Editing a minibinder against PRTRC system protein E

The surface that the binder covered on PRTRC system protein E, from a Candidatus Competibacteraceae bacterium, comprised an N-terminal helix, the strands that follow it, their connecting loops and part of a later helix. All structures and binding effects described here were computed from modelled interfaces, and none was measured.

Target sequence: MSLLRDLAACLGVGERLRLELHVEDEDAGVLTLLAQPLLPAAPAGQDADAQRLRAALAHPVCLRGTPEQLDAEGSATLQRYAEQRRALHTAATELAALDTAIQQAQQTVREKRQKATAAPPKPATDPPAPTPAPTDNPDSLF

Starting binder, 64 residues: DSSLADFFIEIDEEEGTIYIRVRLGDKIIEITLPLRGLSPKQRRRAIFYLKREAREAVEEARRQ

Here is the predicted structure of the unmutated complex.
Amino acid sequence: MSLLRDLAACLGVGERLRLELHVEDEDAGVLTLLAQPLLPAAPAGQDADAQRLRAALAHPVCLRGTPEQLDAEGSATLQRYAEQRRALHTAATELAALDTAIQQAQQTVREKRQKATAAPPKPATDPPAPTPAPTDNPDSLF
Amino acid sequence: DSSLADFFIEIDEEEGTIYIRVRLGDKIIEITLPLRGLSPKQRRRAIFYLKREAREAVEEARRQ
Repeated sequence: MSLLRDLAACLGVGERLRLELHVEDEDAGVLTLLAQPLLPAAPAGQDADAQRLRAALAHPVCLRGTPEQLDAEGSATLQRYAEQRRALHTAATELAALDTAIQQAQQTVREKRQKATAAPPKPATDPPAPTPAPTDNPDSLF
Repeated sequence: DSSLADFFIEIDEEEGTIYIRVRLGDKIIEITLPLRGLSPKQRRRAIFYLKREAREAVEEARRQ
């Protein structure tokens, strides 16, 4: 039987899986199988939501039972785990794409605003228009 | 050859742990078998079983 094949189905591209097998009871044959995903290095500059999704992707699955119990229920558990991980991978990819699109849109808006403010009418930085009040200055006789 | 479907066995003497690394196409499974709590006979059986499972999985991955 292909337990390793079921485990491989849990992995996305570039991921590895650490599998620990422990004998829990010296007589009863109860086993614990702990499968820990090992993710590739995180990209620089991930925001907090991306980091949370990445942490969820690193969550292990643990199976416990006799070999018969593991054979009977292990594949279904691993299939549900794989489905959950697949959904998390999709969400993480969509979040990264959204963040990129937002940053590009913000940069474009910032550049358009800089153009608009670079040619302002300068009323805020220029002194007020000279008042015509110096029209009284004809008194300068002279 | 060793960069494709294959497997390695490595023993960490300080930890008393067997590592088996199985490459299945673009996926890697690292198997850790702690030797604590296993008799030498159980240990040999587990390693032999895991080697056979790894070989079967490798052969299937190569066909796909």

The starting binder could not be placed reliably on the target. Each step edited the best design so far, the incumbent, and was judged against it.

Step 1, p.Ile29Met in the binder's third strand, had a roughly neutral predicted effect. Neither version settled into a credible binding mode, so there were no dependable contacts to compare. The starting design remained the incumbent.

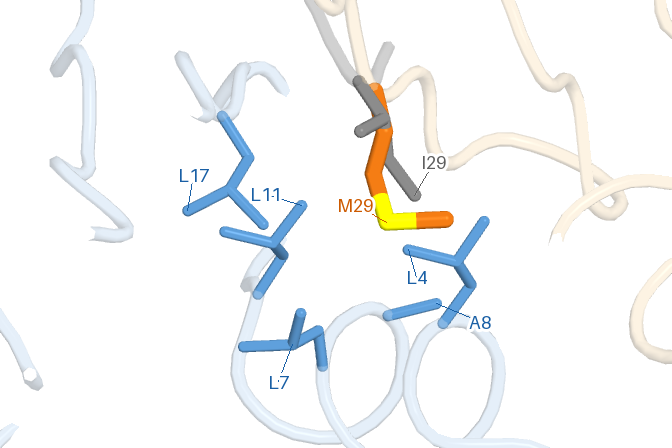
The p.Ile29Met edit near target Leu4, Ala8 and Leu17, with the old side chain gray, the new one orange and target residues blue. In every panel, a dashed line is a polar contact in that particular model; the discussion ignores those that don't recur across predictions.

Step 2 made the neighboring edit p.Glu30Asp, which was computed to be favorable and was kept. A defined interface appeared, with the backbone of binder Asp30 hydrogen-bonded to that of target Leu17 and Leu19, as when adjacent strands pair in a sheet. Glutamate has the same backbone groups, so these bonds did not explain why the shorter side chain helped.

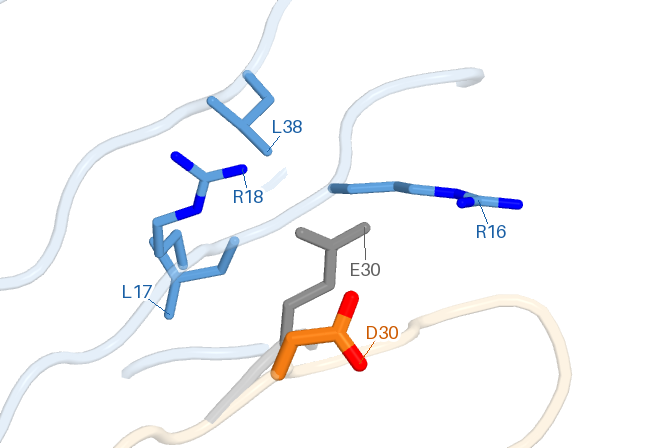
The p.Glu30Asp edit beside target Arg16, Leu17 and Arg18.

For step 3, p.Glu56Lys in the binder's helix, the predicted effect was positive, giving a new incumbent. The glutamate had only grazed target Met1 and Ser2, whereas the lysine rested against Ser2, and binder Ala57 now met target Leu4. The helix may have seated more closely, although the lysine formed no salt bridge that would point to a specific need for its charge.

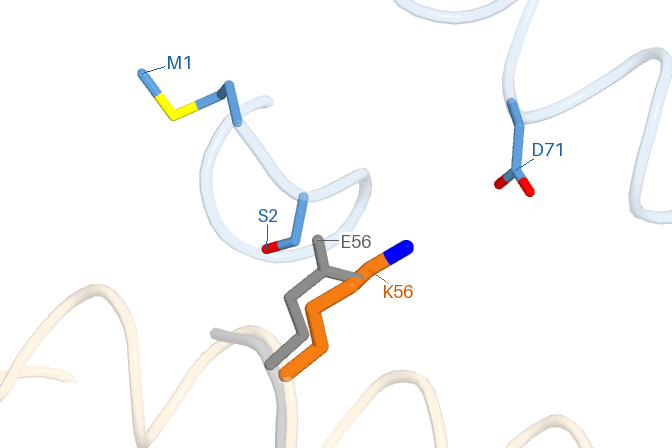
The p.Glu56Lys edit with target Met1, Ser2 and Asp71.

Step 4 introduced p.Glu53Leu in the same helix. It was computed to be favorable and was carried forward. Binder Glu53 had lain against target Leu4 and near the similarly charged Asp71. Leucine contacted both Leu3 and Leu4 of the target, while binder Val22 gained contact with Leu4 and binder Tyr49 with target Leu70. The likely benefit was that a nonpolar group now faced a nonpolar patch and the repulsion was gone.

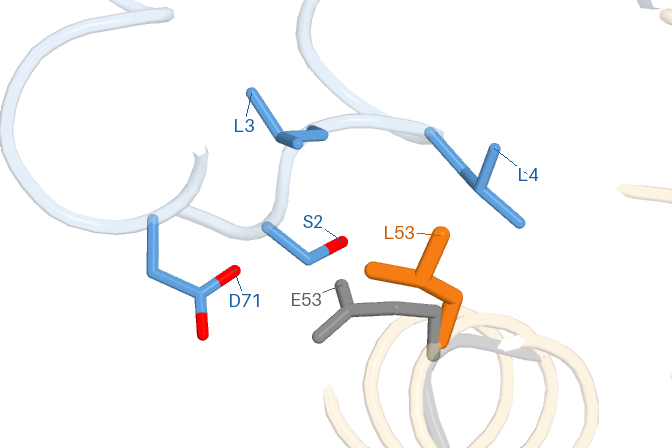
The p.Glu53Leu edit among target Ser2, Leu3, Leu4 and Asp71.

Step 5 combined p.Ile29Met with the helix edits p.Lys51Ile, p.Glu59Ala and p.Ala61Val. The predicted effect was positive, and all four entered the incumbent. Binder Met29 kept the isoleucine's contacts with target Leu4, Ala8 and Leu17 and also reached Leu19. Binder Val61 leaned on target Arg5, which alanine had only brushed, while binder positions 51 and 59 stayed clear of the target. Hydrogen bonds also appeared from binder Thr32 to the target Leu19 backbone and from binder Tyr49 to target Asp71. Fuller packing was a plausible cause, but no single edit could be credited.

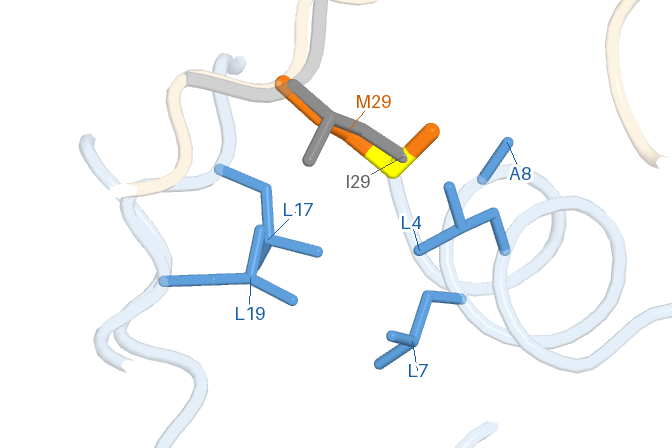
The p.Ile29Met edit among target Leu4, Leu7, Ala8, Leu17 and Leu19.

Step 6 brought together p.Thr32Ile, p.Pro34Thr, p.Ala57Pro and p.Glu60Lys, a set computed to be strongly unfavorable and discarded. The binder no longer had a reliable placement. In the incumbent, Thr32 had paired with the backbone of target Leu19 and Leu21, Pro34 had lain against target His22, and Ala57 against target Leu4. Binder Glu60 had hydrogen-bonded to target Ser2 and formed a salt bridge with Arg5. Isoleucine lacks threonine's hydroxyl, proline disrupts helices, and lysine would repel arginine, but the blame could not be divided among the edits.

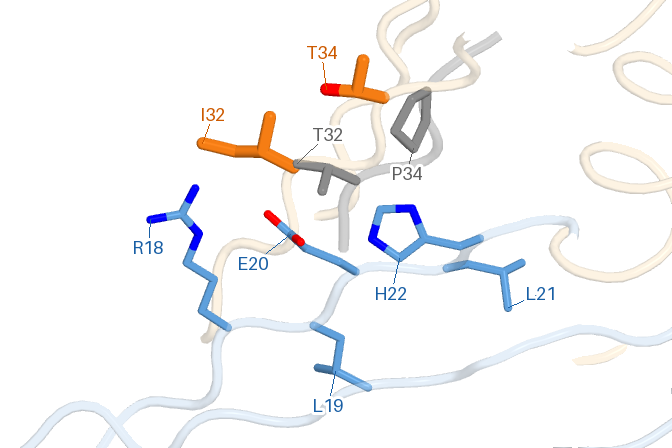
The p.Thr32Ile and p.Pro34Thr edits laid onto the incumbent's pose, beside target Leu19, Leu21 and His22.

The predicted effect of step 7, p.Ile28Pro in the third strand, was negative, and the incumbent stood. Proline retained both the contact with target Arg16 and the backbone bond to Leu17. Elsewhere, binder Leu24 gained target Leu4, but binder Lys27 lost its hydrogen bond to the target Gly12 backbone and binder Leu53 lost target Leu3. Proline's constrained backbone may have distorted the strand and shifted the fit.

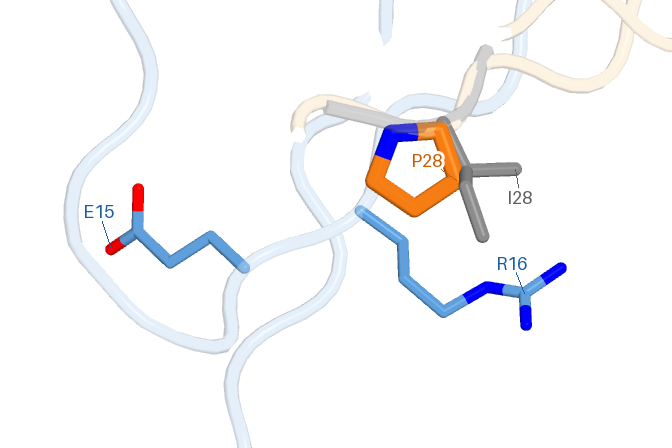
The p.Ile28Pro edit next to target Glu15 and Arg16.

In step 8, the helix edit p.Ile47Thr was computed to be about neutral and was not kept. Neither side chain made lasting contact with the target, which probably explained the indifference.

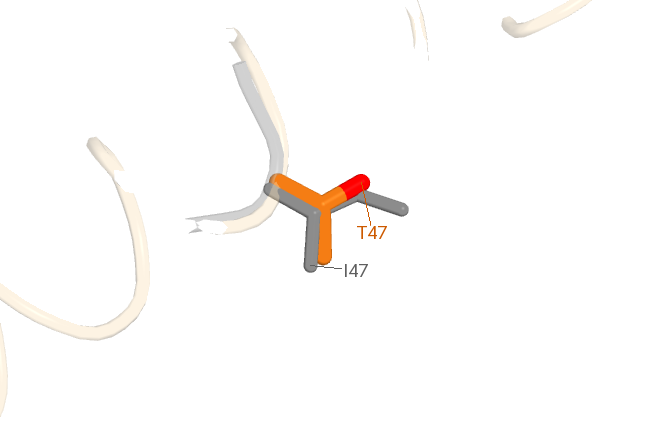
The p.Ile47Thr edit, with no target residue close enough to be drawn.

Step 9 joined the loop edit p.Ser2Pro to the helix edits p.Gln42Arg, p.Arg45Glu and p.Tyr49Trp. The predicted effect was negligible, leaving the incumbent in place. Binder Trp49 preserved tyrosine's contacts with target Leu31, Pro67, Leu70 and Asp71 and added Leu3 and Leu21. Binder Arg42, still against target Val23 and Glu26, reached Gly29 and bonded to the backbone of Glu26 and Asp27. Binder position 45 gave up faint contacts, and position 2 had none either way. Among other shifts, binder Leu53 lost target Leu3 and binder Ala57 lost target Leu4, so gains and losses may have cancelled.

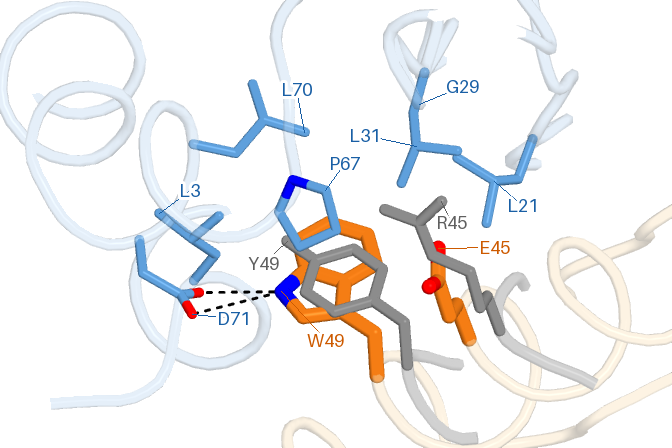
The p.Tyr49Trp and p.Arg45Glu edits with target Leu3, Leu21, Gly29, Leu31, Pro67, Leu70 and Asp71.

Step 10, p.Leu38Tyr in the loop before the binder's helix, was computed to be unfavorable and was dropped. Like leucine, tyrosine lay against target Val23, and it added a hydrogen bond to that residue's backbone. The contacts did not account for the decline.

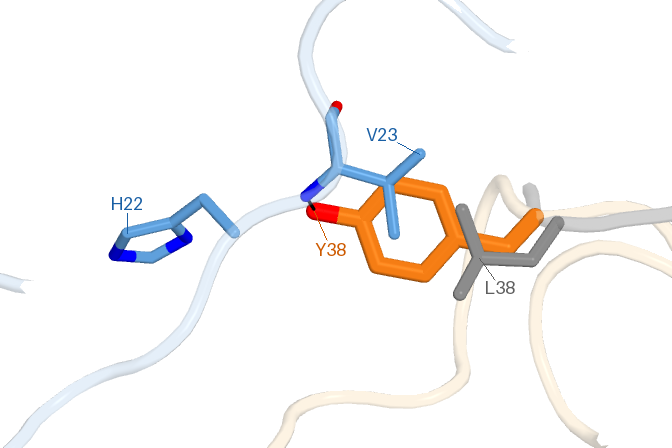
The p.Leu38Tyr edit beside target His22 and Val23.

Step 11 tested the helix edit p.Ala57Gln, whose predicted effect was strongly negative. Binder Ala57 had sat against target Leu4, and with glutamine no trustworthy complex emerged. A longer, polar side chain probably could not fit where a methyl group had sufficed. Alanine was retained.

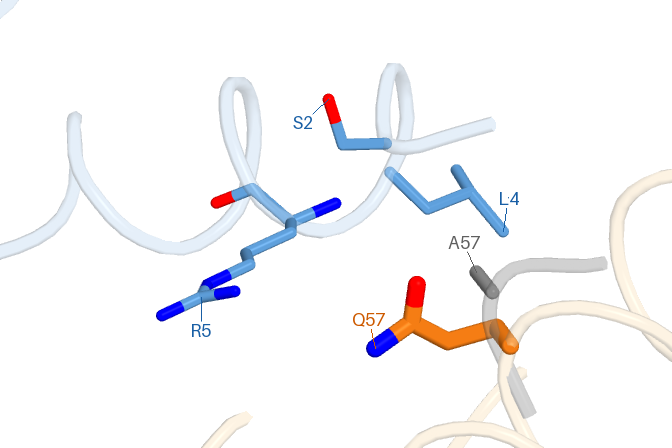
The p.Ala57Gln edit near target Ser2, Leu4 and Arg5.

With p.Ile18Val in the binder's second strand, step 12 was computed to make little difference. Neither residue engaged the target consistently, and the incumbent kept its isoleucine.

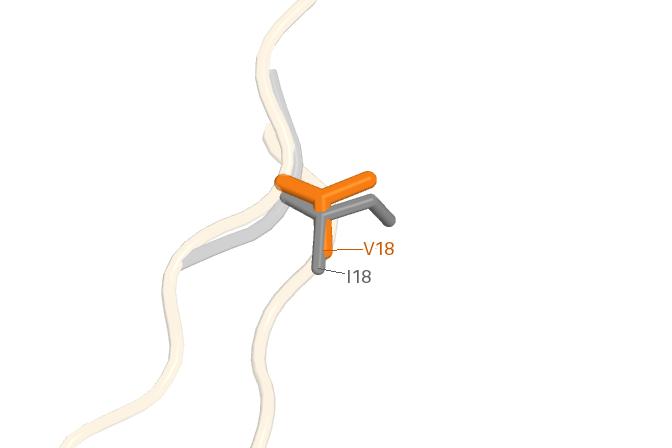
The p.Ile18Val edit, with no target residue within drawing range.

Step 13, p.Met29Arg in the third strand, was computed to be highly unfavorable and was rejected. Binder Met29 had nestled among target Leu4, Ala8, Leu17 and Leu19, and arginine left the binding mode unresolved. This hydrophobic site had accommodated both isoleucine and methionine, so the cost of burying a charge was the likely cause.

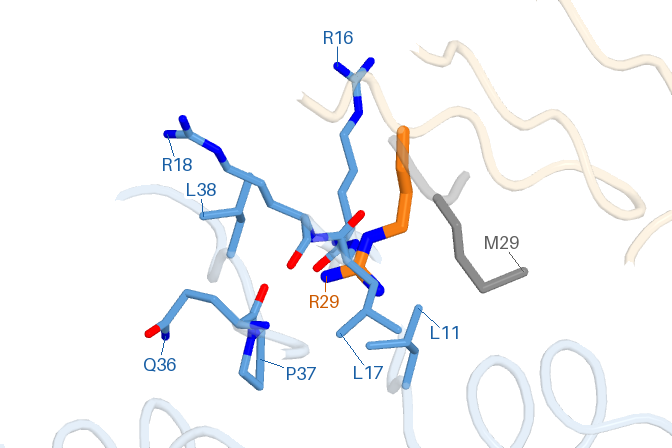
The p.Met29Arg edit laid onto the incumbent's pose, with target Leu11, Arg16, Leu17 and Arg18.

In step 14, p.Pro34Ala in the same strand had a negative predicted effect and was not adopted. The proline ring had rested on target His22, but alanine made no persistent contact, and binder Lys27 lost its bond to the target Gly12 backbone. Proline may have supplied both a packing surface and useful rigidity.

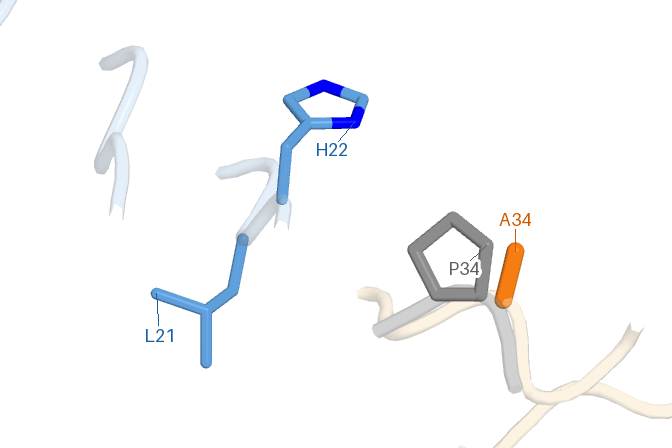
The p.Pro34Ala edit by target Leu21 and His22.

Step 15, p.Lys56Glu, reversed an earlier edit and was computed to be roughly neutral, so lysine stayed. Contact with target Ser2 became marginal, and binder Thr32 lost a hydrogen bond to the target Leu19 backbone. The advantage seen in step 3 apparently depended on context, perhaps fading once other edits had secured the helix.

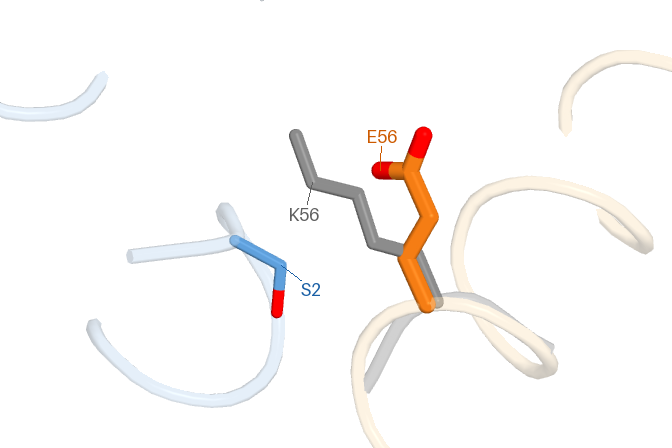
The p.Lys56Glu edit beside target Ser2.

For step 16, the helix edit p.Ala57Phe, the predicted effect was sharply negative, and the incumbent was unchanged. Phenylalanine touched target Arg5 and Ala8 as well as Leu4, and binder Lys27 and Met29 picked up new contacts. However, binder Val22, Leu24 and Lys27 lost their packing against target Leu4, Arg5 and Ala8, respectively. The ring seemed to displace its own neighbors. Together with the glutamine result, this suggested that space was limiting here, whatever the polarity.

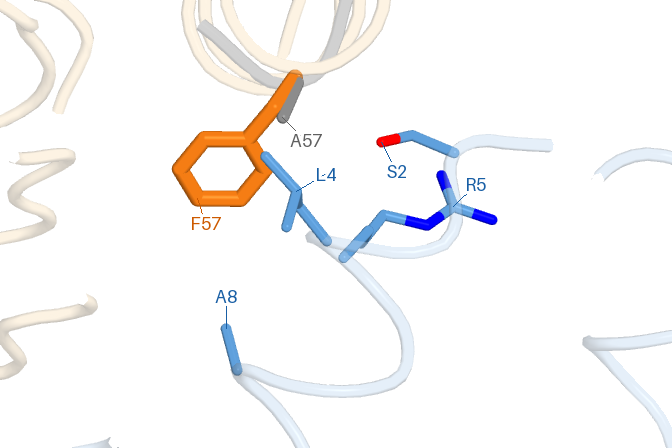
The p.Ala57Phe edit among target Ser2, Leu4, Arg5 and Ala8.

Step 17, p.Leu53Ile in the helix, produced no appreciable predicted change and was not retained. Isoleucine kept contact with target Leu4 but not Leu3, and binder Tyr49 lost its hydrogen bond to target Asp71. Nonpolar character appeared to matter more here than exact shape.

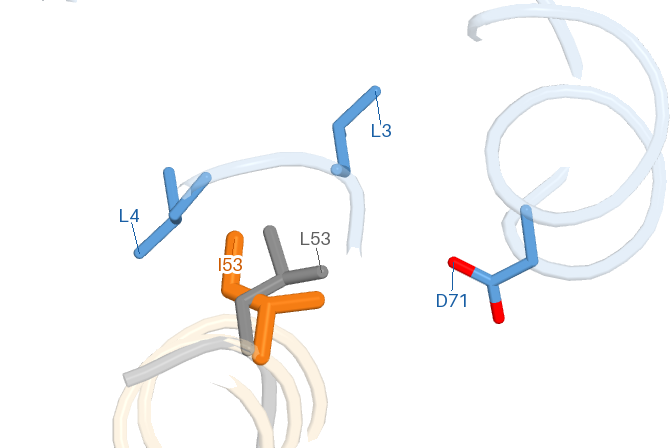
The p.Leu53Ile edit with target Leu3, Leu4 and Asp71.

The best design overall was thus the incumbent from step 5, carrying p.Ile29Met, p.Glu30Asp, p.Lys51Ile, p.Glu53Leu, p.Lys56Glu's earlier counterpart p.Glu56Lys, p.Glu59Ala and p.Ala61Val. It was computed to be far more favorable than the start, and its interface was modelled with confidence.

Final binder: DSSLADFFIEIDEEEGTIYIRVRLGDKIMDITLPLRGLSPKQRRRAIFYLIRLARKAVAEVRRQ

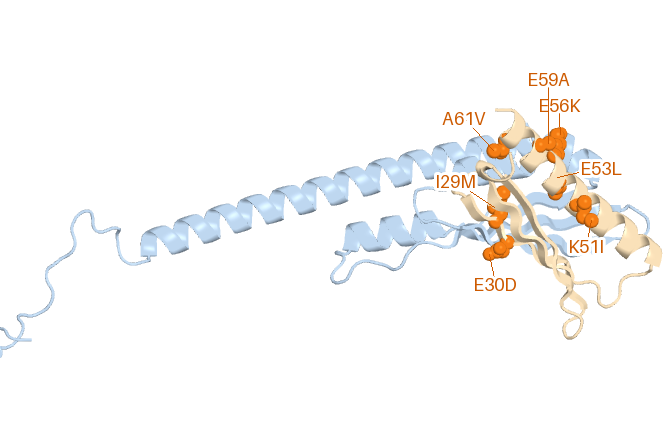
The final complex, with the target pale blue, the binder pale orange and the side chains that differ from the start as orange spheres.

The predictions favored a binder that paired its third strand, through Ile28, Asp30 and Thr32, with the target backbone at Leu17, Leu19 and Leu21, and that enclosed target Leu4 in nonpolar side chains. On the binder, this meant methionine or a similar hydrophobic residue at 29, leucine or isoleucine at 53 and a small alanine at 57, supported by Val22 and Ile31. Aspartate was preferred at binder position 30, proline at 34 against target His22, and leucine at 38 against target Val23. Around this core, an aromatic residue at binder position 49 covered target Leu31, Pro67 and Leu70, while binder Arg52 and Glu60 formed salt bridges with target Asp71 and Arg5, respectively, although these roles were never tested singly. The predictions disfavored arginine at binder position 29, glutamate at 53, bulk at 57, proline at 28 and tyrosine at 38, and they gave no reward for extra contacts that came at the expense of existing ones.